The site posed the problem of covering an exposed β-sheet surface, made largely of small and nonpolar residues, while accommodating the lysine and aspartate side chains among them. It belonged to a lipocalin-like domain-containing protein from Mesorhizobium, and the binder was a nanobody. All structures, and all gains, losses and ties in binding, were computed rather than measured.

Target sequence: MPPGEDVPAKYVAFSGIWGGQLDGMYDGKLAVLTITRGGNVTATYAWGDVADNKPGVADGEGKIFGNTLKLRRLPNGADVSAVIQADGTLAVTYGLADRTYTGTFTKQ

Starting nanobody: EVKLVESGGGLVQPGGSLRLSCAASGFSLILFDAAWYRQTPGKQRDLVADISDDGKTNYGDSVKGRFTISRDNTKNTVYLQMNSLKPEDTAVYYCTADLSFRSRPYYQYLSWGQGTQVTVSS

The predicted pose of the binder on its target:
Amino acid sequence: MPPGEDVPAKYVAFSGIWGGQLDGMYDGKLAVLTITRGGNVTATYAWGDVADNKPGVADGEGKIFGNTLKLRRLPNGADVSAVIQADGTLAVTYGLADRTYTGTFTKQ
Amino acid sequence: EVKLVESGGGLVQPGGSLRLSCAASGFSLILFDAAWYRQTPGKQRDLVADISDDGKTNYGDSVKGRFTISRDNTKNTVYLQMNSLKPEDTAVYYCTADLSFRSRPYYQYLSWGQGTQVTVSS
């Protein structure tokens, strides 16, 4: 959670550690590690038994577009995006292979 | 590729201090709970201290007030500051990292590493 110098408040809203369940059953955690003033992001994502048989973790890079953080494809093949909601939660979409999982993550 | 590496052990006199480091490589520790265990020959590994991903700490009774666990997520490292060391603290010290999820309180993520030897003697 490094400090972001001159980072717009709208981008800072994504910072922190977020957790929840995809499709009400698959655990996930997202840490937004750094955010630049241009909306470039480094992050790490941890998953429970999502379509695979073992929990895992992967680092990622991404960018904020409006209210959406979109990560580049993770090393496990997953596409992760998160939309900041008015209530301060993230609406997370996790795409792996031909499947899409969605859930609400809350800040820890 | 994904591992934790313990370091900082050594030989020290009673009453001395050491700082152990547990460096993660291949992944970021920020989402993990971490812990230090120790083991003497012929005994089970004993919990020394743990620290949650949000920074809450717990200590074994024999080390409370003498040892401090901490984390520095920017250096991807967990530390154990050991003060007022006693001969009974002599052991191999191991670091672990576990994921805690809502449906499963924790999951041991990594196999035990080599550890780092701490020897407290005159």

Numbering ran sequentially along each chain, following no antibody scheme. Each trial modified the incumbent, the best design up to that point.

In trial 1, with S100H and F101E in CDR3, the binder was expected to bind far less tightly. Binder S100 had formed a backbone hydrogen bond with target K29, while F101 lay across target D27 to K29 and A46 to G48. The variant could not be placed reliably. A carboxylate near target D27 may have been repelled, but neither swap was tested alone.

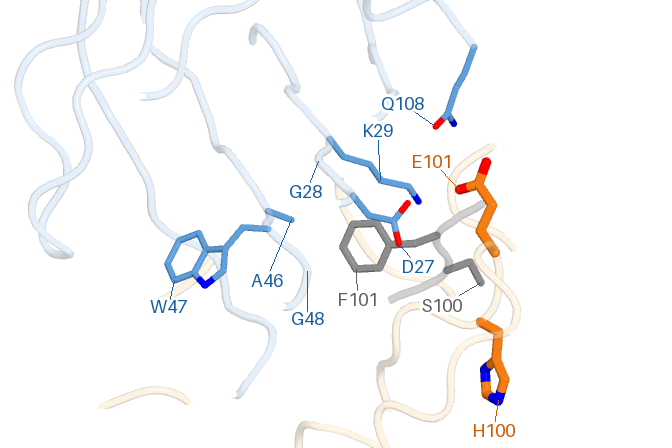
S100H and F101E are overlaid on the earlier pose near target D27, K29 and W47, with old side chains gray, new ones orange and target residues blue. Each close-up shows one of several predicted models, with close polar atoms joined by dashes; the text goes by what most predictions agree on, which may be fewer bonds.

In trial 2, what Y107F did was reduce predicted binding. The CDR3 tyrosine had rested against target P55, whereas phenylalanine made no lasting contact. The missing hydroxyl may have helped to position the loop, although no hydrogen bond to the target was seen.

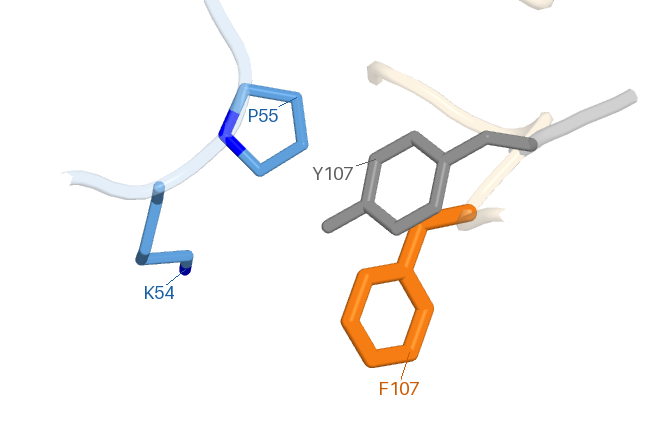
Y107F is shown with target K54 and P55.

In trial 3, where D53W and L99R were made, modelled affinity fell steeply. Binder D53 in CDR2 had formed a salt bridge with target K29, and L99 in CDR3 had covered target A46. No dependable binding geometry emerged. Either losing the ion pair or placing a charge over alanine could have been responsible.

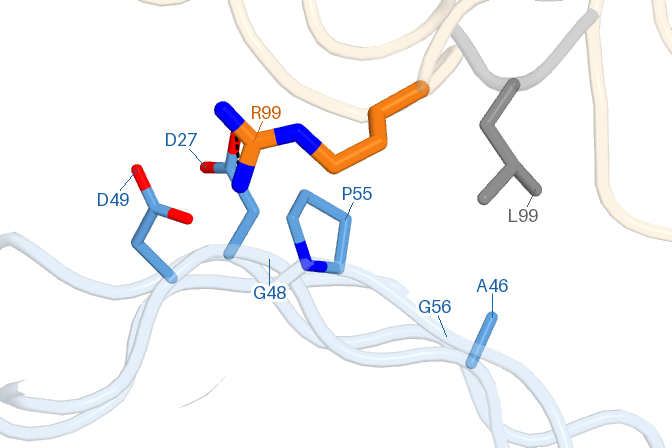
L99R is shown with target A46, P55 and G56.

In trial 4, with F32L and Y109L, the binder was expected to bind more tightly, and this variant became the incumbent. Both leucines, in CDR1 and CDR3 respectively, touched target V57 as the aromatic rings had. Binder F27 left that valine, while binder L31 reached target L30 and binder L99 reached target P55. Less bulk around the valine perhaps let the loops settle closer, though the credit belonged to the pair.

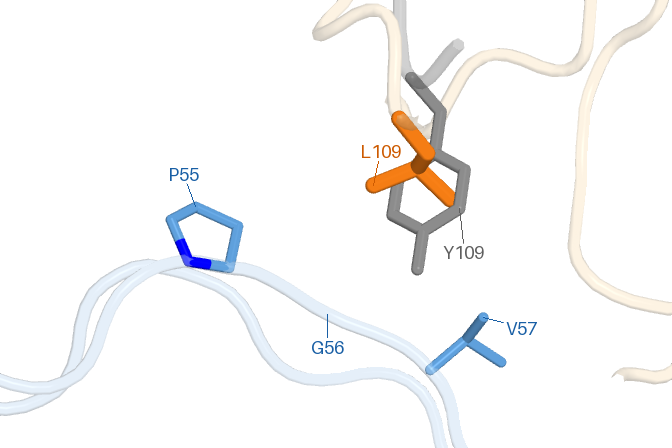
Y109L is shown with target P55, G56 and V57.

In trial 5, the effect of S28T was to boost predicted binding, and the swap was kept. Like serine, the CDR1 threonine sat against target T44 and made backbone and side-chain hydrogen bonds with target D59. These unchanged contacts did not explain the gain; the added methyl may have improved the fit or steadied the hydroxyl.

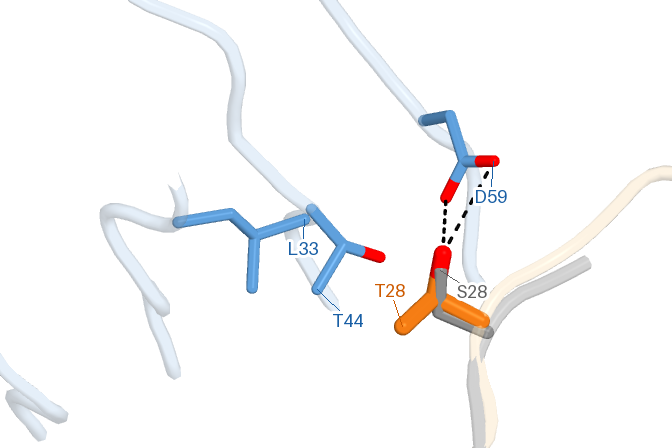
S28T is shown with target L33, T44 and D59.

In trial 6, where Y107T was made, computed affinity was roughly preserved, and the incumbent stood. Threonine gave up the contact with target P55, as phenylalanine had, so that loss alone was unlikely to explain trial 2. A shared hydroxyl might have accounted for the tolerance, although the two trials began from different designs.

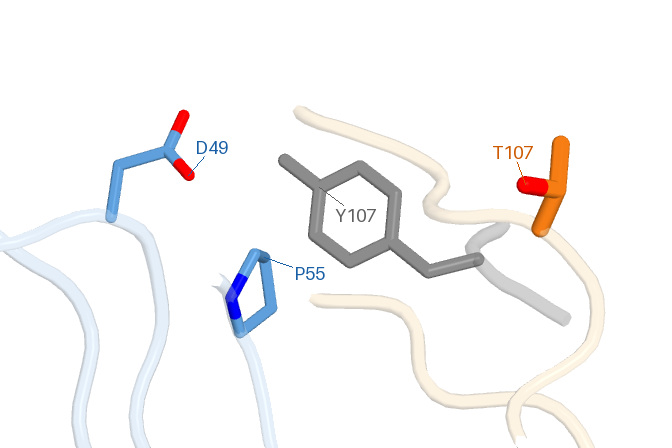
Y107T is shown with target D49 and P55.

In trial 7, with L32S and F101Y, the binder was expected to bind much less tightly. Binder L32 had covered target V57, and F101 had lain over the patch around target G28 and G48. The variant's position was uncertain. Serine may have offered too little nonpolar surface, or the tyrosine hydroxyl may have lacked room.

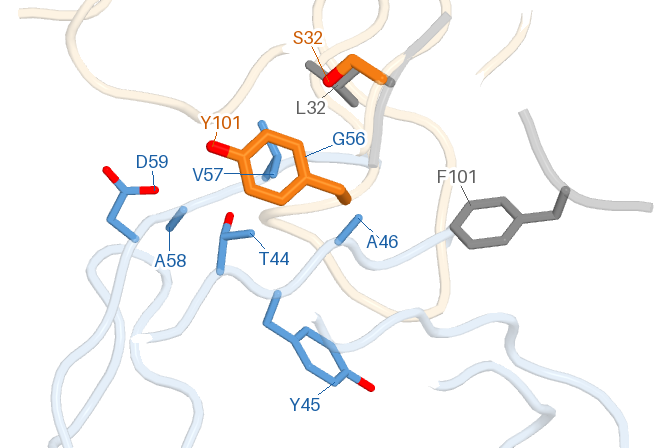
L32S and F101Y are overlaid on the earlier pose with target T44, A46 and V57.

In trial 8, what T28V and R104G did was weaken predicted binding. Valine touched target T44, V57 and A58 but lost the hydrogen bonding to target D59. Glycine in CDR3 gave up the arginine's salt bridges with target D27 and D49, and neighboring contacts shifted. Added nonpolar contact apparently did not offset the lost polar interactions or a more flexible loop.

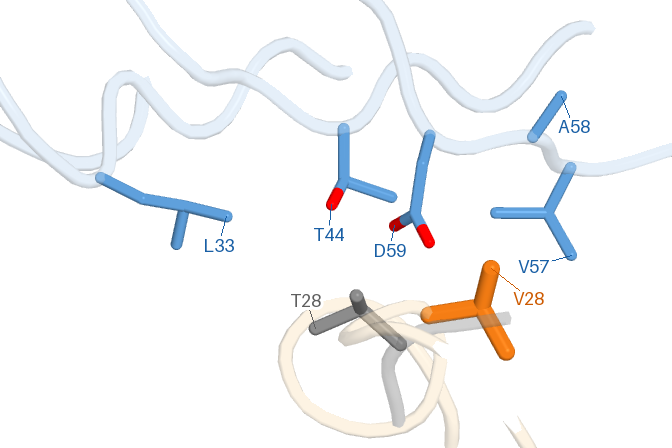
T28V is shown with target T44, V57, A58 and D59.

In trial 9, where L31I alone was made, modelled affinity dropped sharply. This CDR1 leucine had nestled between target K29 to A31 and T44 to A46, with a backbone hydrogen bond to target K29. The isoleucine variant had no credible placement. Because the two residues are isomers, the result pointed to shape: branching next to the backbone probably fitted this surface poorly.

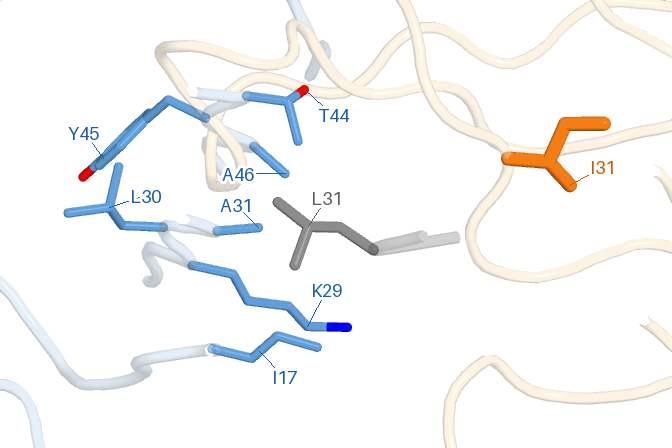
L31I is overlaid on the earlier pose with target K29, A31, T44 and A46.

In trial 10, with F101D and Y107V, the binder was expected to bind far more weakly. The swaps removed the rings lying on target W47 and P55 respectively, and the complex could not be modelled with confidence. As in trial 1, an acid near target D27 was a plausible cause, but it was not isolated.

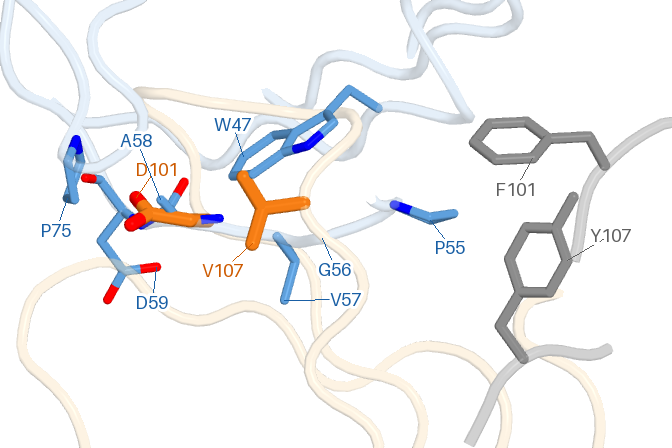
F101D and Y107V are overlaid on the earlier pose with target W47, P55 and V57.

In trial 11, the effect of T28S and Y107P was to reduce computed binding. Serine retained the contacts with target T44 and D59, while proline lost the one with target P55. Undoing the favorable swap of trial 5 probably contributed, leaving the proline's share unknown.

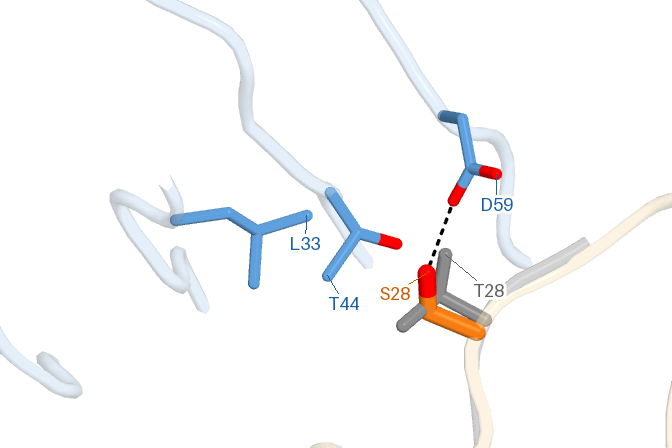
T28S is shown with target L33, T44 and D59.

In trial 12, where R104I and L109D were made, predicted affinity fell a long way. The salt bridges to target D27 and D49 disappeared, as did the leucine's contact with target V57. Binder T28, L31 and S100 also lost their backbone hydrogen bonds to the target. This suggested a broad displacement, possibly driven by a carboxylate beside the nonpolar valine.

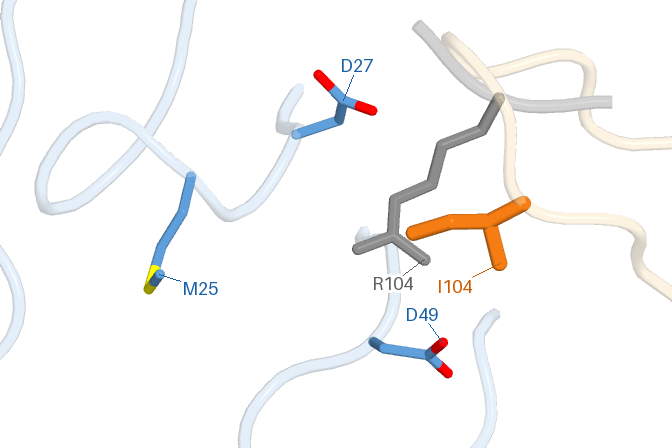
R104I is shown with target M25, D27 and D49.

In trial 13, with G26R and I30V in CDR1, the binder was expected to bind less tightly. Arginine only grazed target D59, as glycine had, and valine still met target I17. Binder Y106 even gained a hydrogen bond to target D49, so the contacts did not account for the decline.

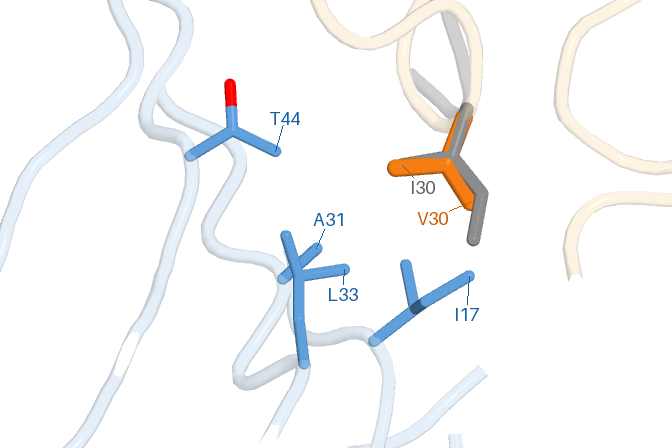
I30V is shown with target I17, A31 and L33.

In trial 14, what D98N and R104S did was strengthen predicted binding, and both CDR3 swaps passed into the incumbent. Binder position 98 had no persistent target contact before or after. Serine merely brushed target D27, giving up the salt bridges to D27 and D49, and binder F101 lost touch with target A46. Those salt bridges were thus dispensable here, but the contacts left the gain unexplained. Removing opposite charges together may have altered the loop's preferred shape.

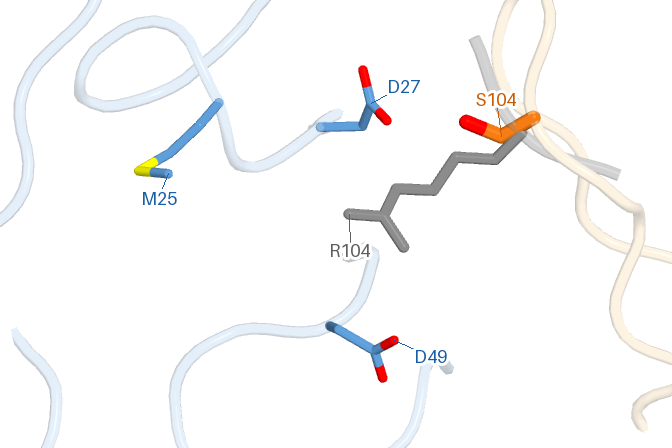
R104S is shown with target M25, D27 and D49.

In trial 15, where L31V and D53G were made, computed affinity fell heavily. The shorter valine lost the backbone hydrogen bond to target K29 and the contact with target Y45, while glycine abolished the salt bridge to the same lysine. The result agreed with a poor fit for β-branched residues at binder position 31, although the missing charge may also have mattered.

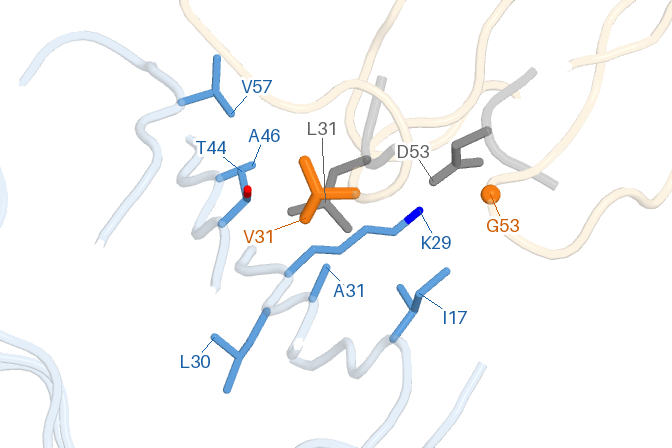
L31V and D53G are shown with target I17, K29, A31 and A46.

In trial 16, with D54S in CDR2 and L110S in CDR3, the binder was expected to bind about as tightly, and neither swap was kept. Neither position engaged the target steadily in either form, which probably explained the tie. Nearby changes, including hydrogen bonds from binder S103 to target Q21 and D27, brought no clear net benefit.

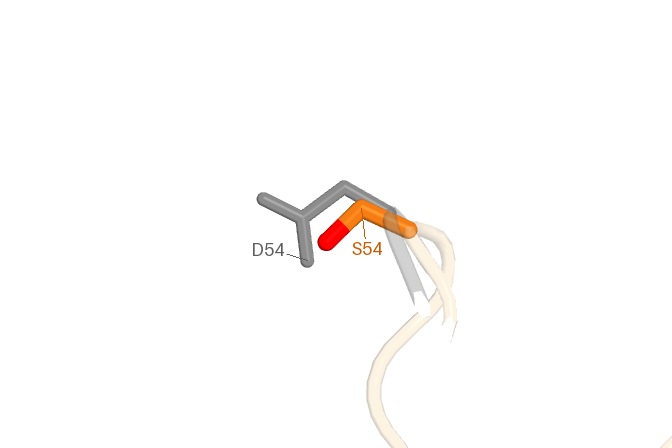
D54S is shown with no target residue near enough to draw.

The best design was that of trial 14, carrying S28T, F32L, D98N, R104S and Y109L. It was predicted to bind far more tightly than the starting nanobody, through a confidently modelled interface.

Final nanobody: EVKLVESGGGLVQPGGSLRLSCAASGFTLILLDAAWYRQTPGKQRDLVADISDDGKTNYGDSVKGRFTISRDNTKNTVYLQMNSLKPEDTAVYYCTANLSFRSSPYYQLLSWGQGTQVTVSS

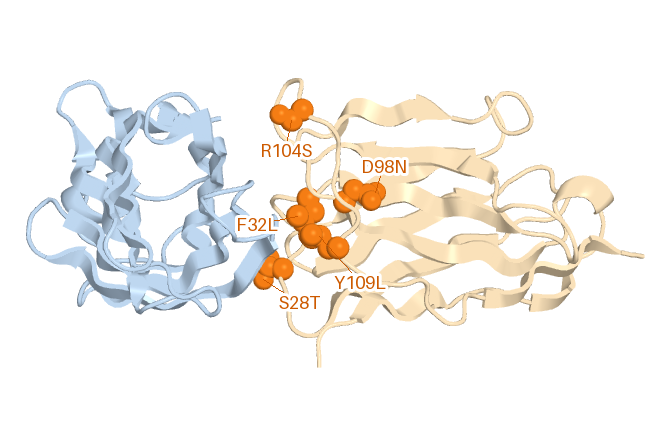
The final complex is shown with the target pale blue, the binder pale orange and the side chains that differ from the start as orange spheres.

Overall, the predictions favored a closely fitted nonpolar center with polar partners for target K29 and D59. The clearest preferences in the binder were leucine at position 31, bridging neighboring target strands, and threonine at 28, hydrogen bonded to target D59. Paired swaps gave less direct support for phenylalanine at 101, isoleucine at 30, leucine at 99, and D53 and S100 as the binder's partners for target K29. Leucines at binder positions 32 and 109 were jointly preferred to aromatics near target V57, although only L32 remained a steady contact in the final model. Binder position 107 accepted tyrosine or threonine, and 104 needed no positive charge when paired with N98. The predictions disfavored β-branching at 31 and phenylalanine at 107, along with every tested combination that replaced F101, removed the acid at 53, or introduced a charge at 99 or 109.